Mutational analysis of a nanobody against a Vibrio jasicida DUF4019 protein

The target is a DUF4019 domain-containing protein from Vibrio jasicida. Its site is a largely hydrophobic surface where helices meet strands and an adjoining loop, and the binder is a 123-residue nanobody. All structures and binding effects described here are computed predictions, not laboratory measurements.

Target sequence: MFRKLLILMMLWPFSVLASSGSSTQSALDWLKLVDDSQYQQSWIESSSLFQEQVSEQTWLGAMNSIRAPLAKVNSRKKISEEEMQSPPNVPAGEYVVFQFKTSFANKDDAIETVTVVKQDMQWRVVGYFIK

Starting nanobody: QVQLVESGGGLVQAGGSLRLSCAASGRTLSNYLTGWFRQAPGKERESVAAINEGLLQRHYADSVKGRFTISRDNSKNTVYLQMNSLKPEDTAVYYCAASKGIISFDADDVDYWGQGTQVTVSS

Predicted structure:
């Protein structure tokens, strides 16, 4: 059984299939910056695509007016993950859209949407949304 | 100044479909969350769907997810809401809206409102 599967393993390069786990941790690491109110650092560590579309000043304003009043995260659970190839009107590349069910001190049952793009062998945030 | 003009509202039977359009004039909305709110009689205005194509953002209210699809035609500076499998509870005035608030789509953060278009879904 194991020798027959070795041929099948050679047909599926491991490096191509392993990106989603690394992308999840990158999203969570970035969310920790947001959770700790390190909003400037969260912009610095976002993708170049995000930084080109959203100025640091605009980001800090949005985070202070919308995210900060929600206060501390009580719980966060990933509820979906969707890989996307080169959607229209964006650069070609690998994208992952995560949704988390998140309870904040001042908002229960929120959904955080985090989108990451692979940039220079690293996953960096290109979108963040709270509903 | 930005002006938003909705069209495509009307009367439709339950289970039917409508497509709303929101044409923007003035400036390009490429870095805005643009989308739709609705308000039923006696209820608060609620967000329905939002899009920012440049940031890969498409967001939907839970009550419409899977039935409504938001899209954007940048060449026409127009946002569309395809509404399928319509229900009587979808009856409302639908307002196009645009917001520089890039991480949420709440009525209090809207910079520009359209005049609204009536959608009526009969049983």
């Amino acid at each position: 059984m194991f020798r027959k599967l070795l041929i099948l393993m050679m047909l599926w390069p491991f490096s191509v299939l392993a990106s989603s786990g690394s992308s999840t941790q990158s999203a969570l690491d970035w969310l920790k910056l947001v959770d700790d109110s390190q909003y400037q650092q969260s912009w610095i560590e976002s993708s170049s695509l995000f930084q080109e579309q959203v100025s640091e000043q605009t980001w800090l304003g949005a985070m202070n007016s919308i995210r900060a009043p929600l206060a501390k995260v009580n719980s966060r659970k990933k509820i979906s993950e969707e890989e996307m190839q080169s959607p229209p009107n964006v650069p070609a590349g690998e994208y992952v859209v995560f949704q988390f069910k998140t309870s904040f001190a001042n908002k229960d049952d929120a959904i955080e949407t985090v989108t990451v793009v692979k940039q220079d062998m690293q996953w960096r945030v290109v979108g963040y949304f709270i509903k | 100044q930005v002006q938003l003009v909705e069209s495509g509202g009307g009367l439709v039977q339950a289970g039917g479909s409508l497509r709303l359009s929101c044409a923007a004039s003035g400036r390009t909305l490429s870095n805005y969350l643009t989308g739709w709110f609705r308000q039923a009689p006696g209820k608060e205005r609620e967000s329905v769907a939002a899009i920012n194509e440049g940031l890969l953002q498409r967001h939907y209210a839970d009550s419409v997810k899977g039935r409504f699809t938001i899209s954007r035609d940048n060449s026409k500076n127009t946002v569309y809401l395809q509404m399928n499998s319509l229900k009587p509870e979808d009856t409302a005035v639908y307002y196009c809206a645009a917001s520089k608030g890039i991480i949420s789509f709440d009525a209090d953060d809207v910079d520009y409102w359209g005049q609204g278009t009536q959608v009526t879904v009969s049983s």

Numbering is sequential along each chain and follows no antibody scheme. In the starting CDR3, I102 and I103 lie against the target's helices, and I103 forms a backbone-to-backbone hydrogen bond with target I130. Binder L33, H59 and F105 surround target F129. In CDR2, E53, L55 and L56 cover a target helix and loop, while framework Y60 and D62 engage target K131. Each step modifies the working design, the best sequence so far.

Step 1 changes L to Y at position 56 and I to N at position 103. With these mutations applied, predicted binding is greatly reduced. Binder L56 originally rests on target P87, V90 and Y95, and I103 on target W59, I66 and Y128. The variant cannot be placed reliably. Polar asparagine probably suits its hydrophobic surroundings poorly, although the bulkier tyrosine may contribute.

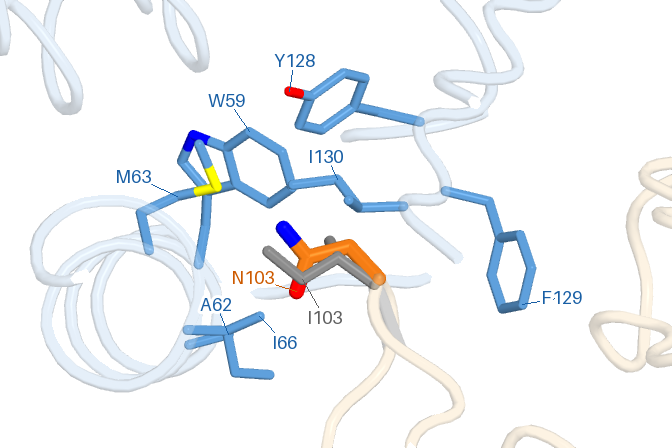
I to N at position 103 near target W59, I66 and Y128, with the old side chain gray, the new one orange and target residues blue. Dashes in these pictures mark polar contacts in a single prediction; the text goes by what most predictions agree on, which may be fewer bonds.

In step 2, L to Y at position 55 and I to Y at position 103 make the modelled binder stick far less tightly. No dependable pose remains to show whether position 55 still meets target Q53 and V54. Both mutations replace a branched aliphatic side chain with a large ring, so crowding is a plausible cause.

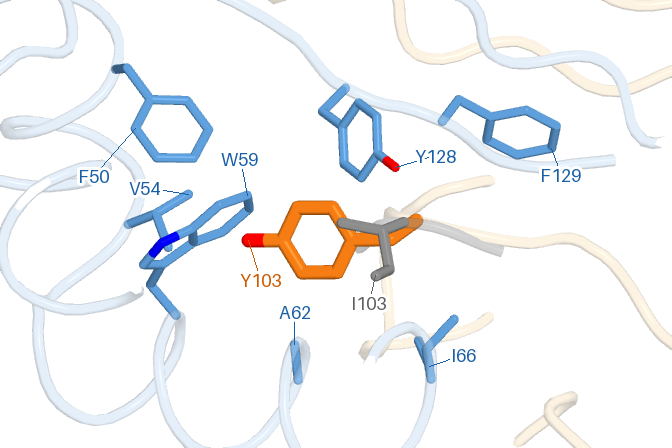
I to Y at position 103, with target F50, W59, I66 and Y128.

Given L to M at position 33, I to N at position 102 and S to G at position 104, the step 3 variant is expected to fall far short of the working design in binding. Its placement is uncertain. Asparagine may forfeit the hydrophobic contact of I102 with target V54, W59 and A62, while glycine may loosen CDR3 and methionine may fit target F129 differently.

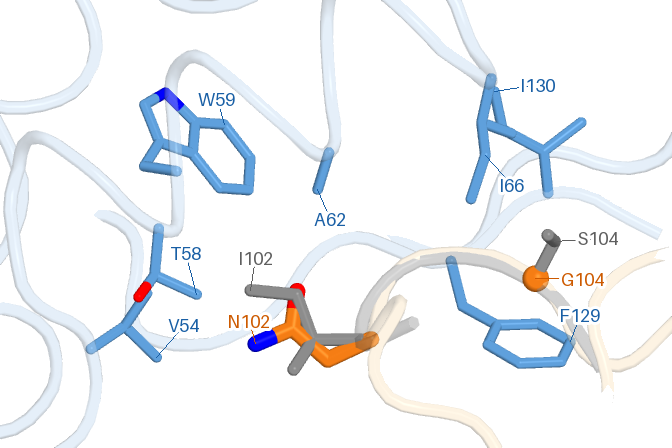
I to N at position 102 and S to G at position 104, with target V54, W59 and I66.

Engineered into the working design in step 4, G to D at position 54 and S to G at position 104 loosen predicted binding. Like the glycine it replaces, D54 only grazes the target, and G104 loses a faint contact with target I66. Binder I103 gains target M63, but L55 loses target V54. An unpaired charge or a more flexible CDR3 could account for the decline.

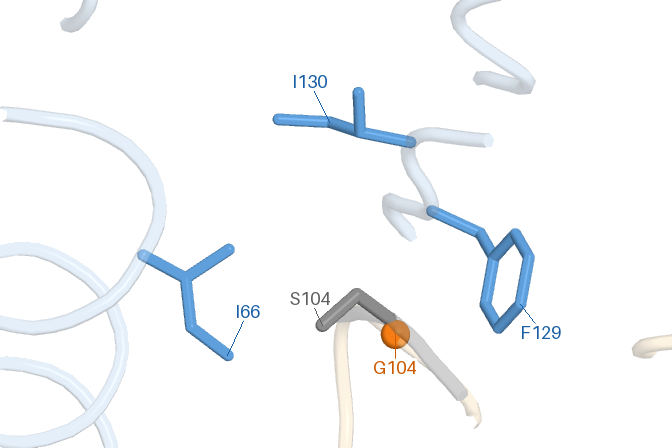
S to G at position 104, with target I66, F129 and I130.

Step 5 examines L to V at position 33, H to K at position 59 and S to A at position 104, and the result is a large loss in computed binding. Beforehand, L33 and H59 both touch target F129, and H59 also meets target T113. The variant has no trustworthy pose, but shortening one side chain and replacing the other's ring with a flexible cation may undo this packing.

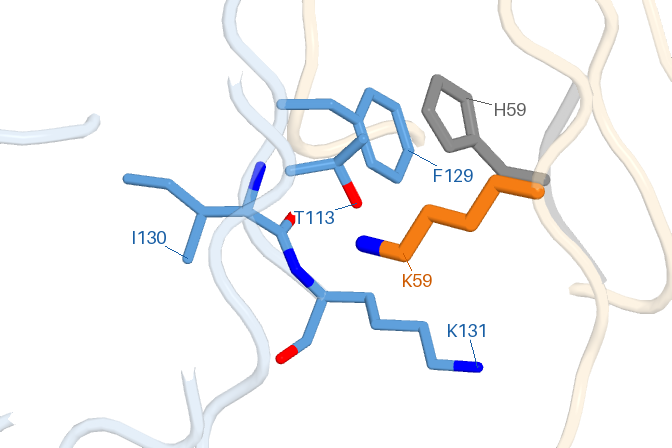
H to K at position 59, overlaid on the working design's pose, with target T113, F129 and K131.

The step 6 variant, with G to L at position 54, L to I at position 55 and I to Q at position 103, is predicted to bind far less avidly than the working design. Its contacts cannot be assigned. As in step 1, a polar amide replaces the side chain facing target W59 and I66, though the CDR2 mutations near target Q53 may share responsibility.

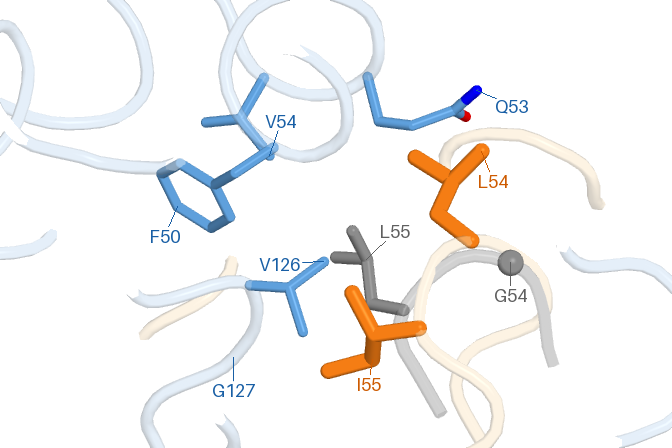
G to L at position 54 and L to I at position 55, overlaid on the working design's pose, with target F50, Q53 and V54.

With L to R at position 33, I to V at position 103 and S to T at position 104 applied in step 7, predicted binding is reduced. R33 still touches target F129. V103 keeps the backbone hydrogen bond and trades packing against target W59 for M63 and I130. Binder T104 gains target I66, and binder Q57 gains target G127. These contacts do not explain the loss, although placing a charge in hydrophobic surroundings might.

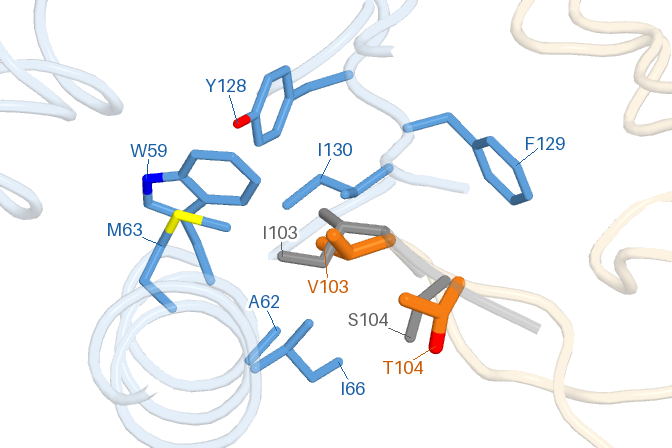
I to V at position 103 and S to T at position 104, with target M63, I66 and I130.

Step 8 introduces L to V at position 56, I to Y at position 102 and D to I at position 109. Put simply, the modelled binder sticks about as before, and the mutations are not kept. V56 retains the leucine's partners and adds target T115. Y102 keeps target V54 but exchanges W59 and A62 for T58. Binder I103 gains target M63, and position 109 stays peripheral. The mutations may each be tolerated, or their effects may cancel.

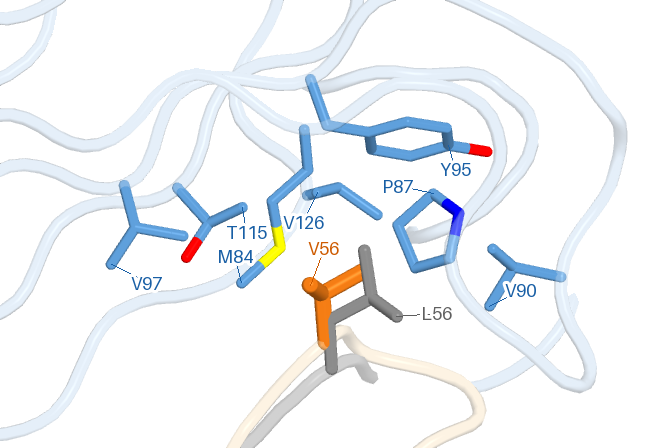
L to V at position 56, with target P87, V90, Y95 and T115.

Given E to Y at position 53, I to S at position 102 and I to V at position 103, the step 9 variant is expected to bind far more weakly than the working design. No reliable complex emerges. Small, polar serine probably cannot replace I102 against the target helices, and tyrosine may disturb the contact that E53 makes with target N89.

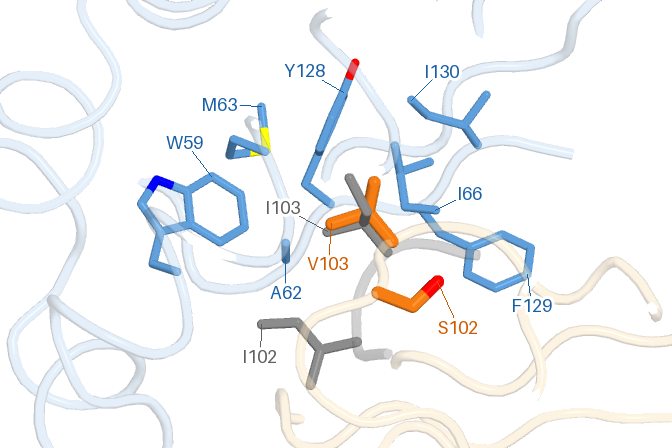
I to S at position 102 and I to V at position 103, with target W59, A62 and I66.

Introduced in step 10, G to R at position 54 and I to V at position 103 tighten predicted binding. Where glycine only brushes target Q53, the long arginine side chain lies against it, and R54 adds a hydrogen bond. V103 preserves the contacts with target W59, I66 and Y128 and the backbone bond to I130. The new polar contact is a plausible source of the gain, though neither mutation is tested alone. Both enter the working design.

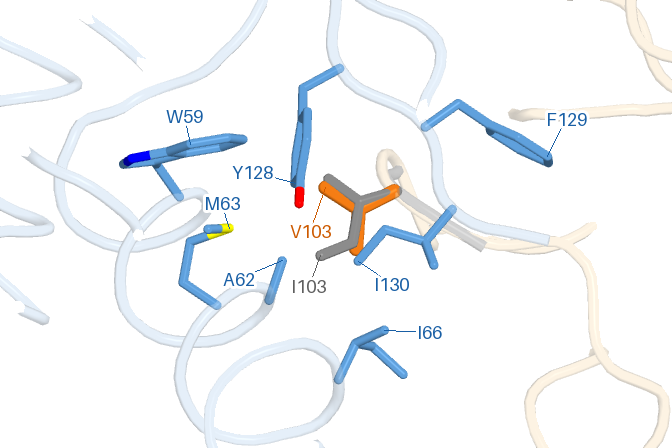
I to V at position 103, with target W59, I66, Y128 and I130.

Step 11 examines G to I at position 101, I to L at position 102 and D to E at position 106, and the result is a gain in computed binding. Unlike the glycine, I101 settles against target I66. L102 retains only light contacts, binder L55 loses target V54, and position 106 still has no steady partner. Added hydrophobic cover on target I66 may outweigh these losses. All three mutations are carried forward.

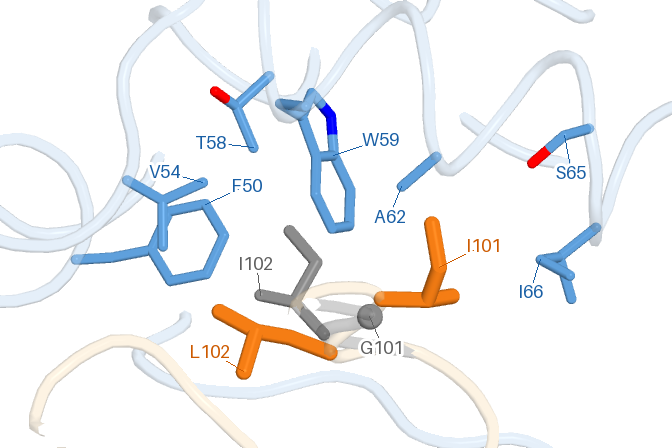
G to I at position 101 and I to L at position 102, with target V54, W59 and I66.

The step 12 variant, with Q to I at position 57 and D to G at position 108, is predicted to bind less avidly than the updated working design. I57 presses on target F129, which glutamine only skims, and position 108 has no steady contact in either form. Binder H59 shifts from target T113 to K131, and R54 gains a backbone hydrogen bond to target Q53. The H59 shift or added loop flexibility may be costly.

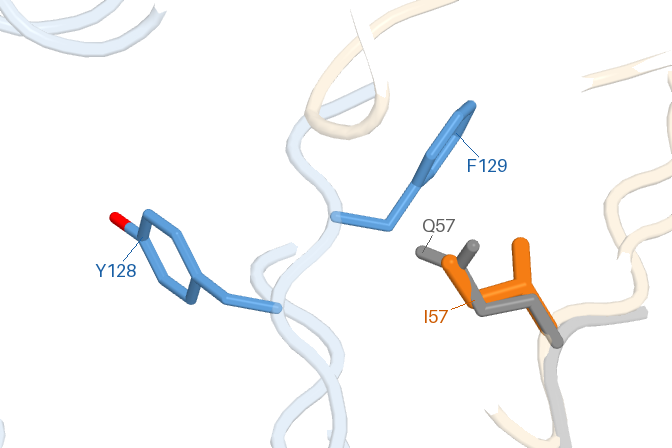
Q to I at position 57, with target Y128 and F129.

With N to T at position 31, Q to I at position 57 and A to P at position 107 applied in step 13, predicted binding is reduced. I57 again meets target F129, position 31 in CDR1 still just grazes target Q53, and position 107 remains without a stable partner. The contacts offer no clear explanation.

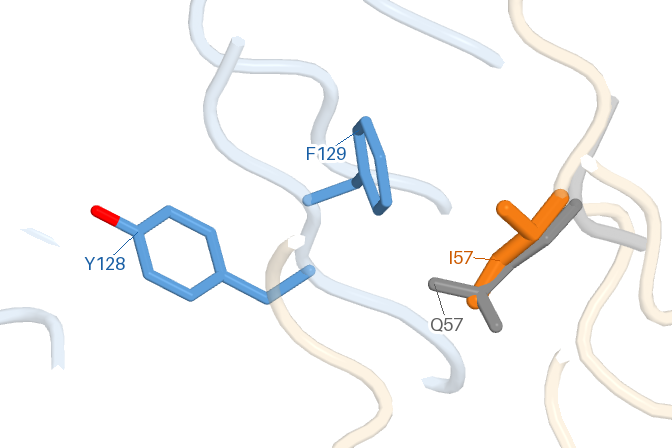
Q to I at position 57, beside target Y128 and F129.

In step 14, V to A at position 103 and F to R at position 105 make the modelled binder stick far less tightly, leaving its pose unresolved. Alanine is probably too small to cover target W59, A62, I66 and Y128 as valine does, and arginine replaces an aromatic partner of target F129 with a charge.

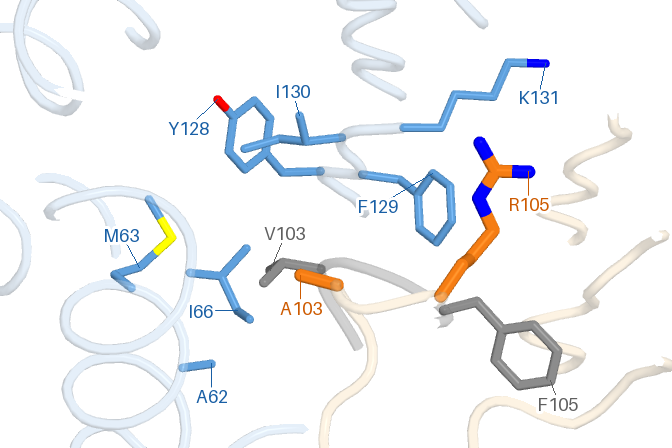
V to A at position 103 and F to R at position 105, overlaid on the working design's pose, with target I66, Y128 and F129.

Given N to T at position 31 and Q to I at position 57, the step 15 variant is expected to fall short of the working design in binding. T31 stays marginal, I57 gains target F129, and binder H59 again moves from target T113 to K131. The proline of step 13 is thus not needed for a loss. I57, shared with steps 12 and 13, is the likeliest cause, although it never appears alone.

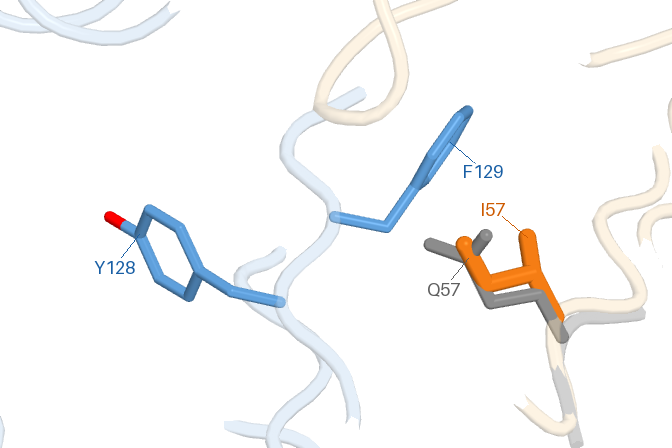
Q to I at position 57, near target Y128 and F129.

The best design overall comes from step 11 and is predicted to bind far better than the starting nanobody. It carries R54, I101, L102, V103 and E106.

Final nanobody: QVQLVESGGGLVQAGGSLRLSCAASGRTLSNYLTGWFRQAPGKERESVAAINERLLQRHYADSVKGRFTISRDNSKNTVYLQMNSLKPEDTAVYYCAASKILVSFEADDVDYWGQGTQVTVSS

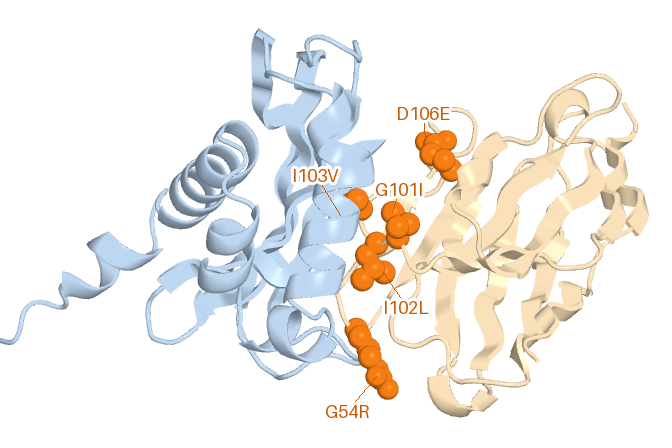
The final complex, with the target pale blue, the binder pale orange and side chains that differ from the start as orange spheres.

The predictions favor a binder with branched aliphatic side chains at positions 101 to 103. Position 103 appears central, with valine or isoleucine fitting against target W59, I66 and Y128 while its backbone pairs with target I130. Binder L33, H59 and F105 enclose target F129, and leucines at positions 55 and 56 cover the patches around target F50 and V90. Polar contacts complete the interface: binder E53 hydrogen-bonds to target N89, and the Y60 backbone and D62 carboxylate hold target K131. Arginine at position 54 is also favored, at least together with V103.

The predictions disfavor combinations that put polar, aromatic or very small residues at position 103, small polar residues at 102, or positive charges at 33, 59 or 105. Variants with glycine at 104 or isoleucine at 57 also fare worse, the latter despite added hydrophobic contact. Because every step combines mutations, these preferences for individual positions remain inferences.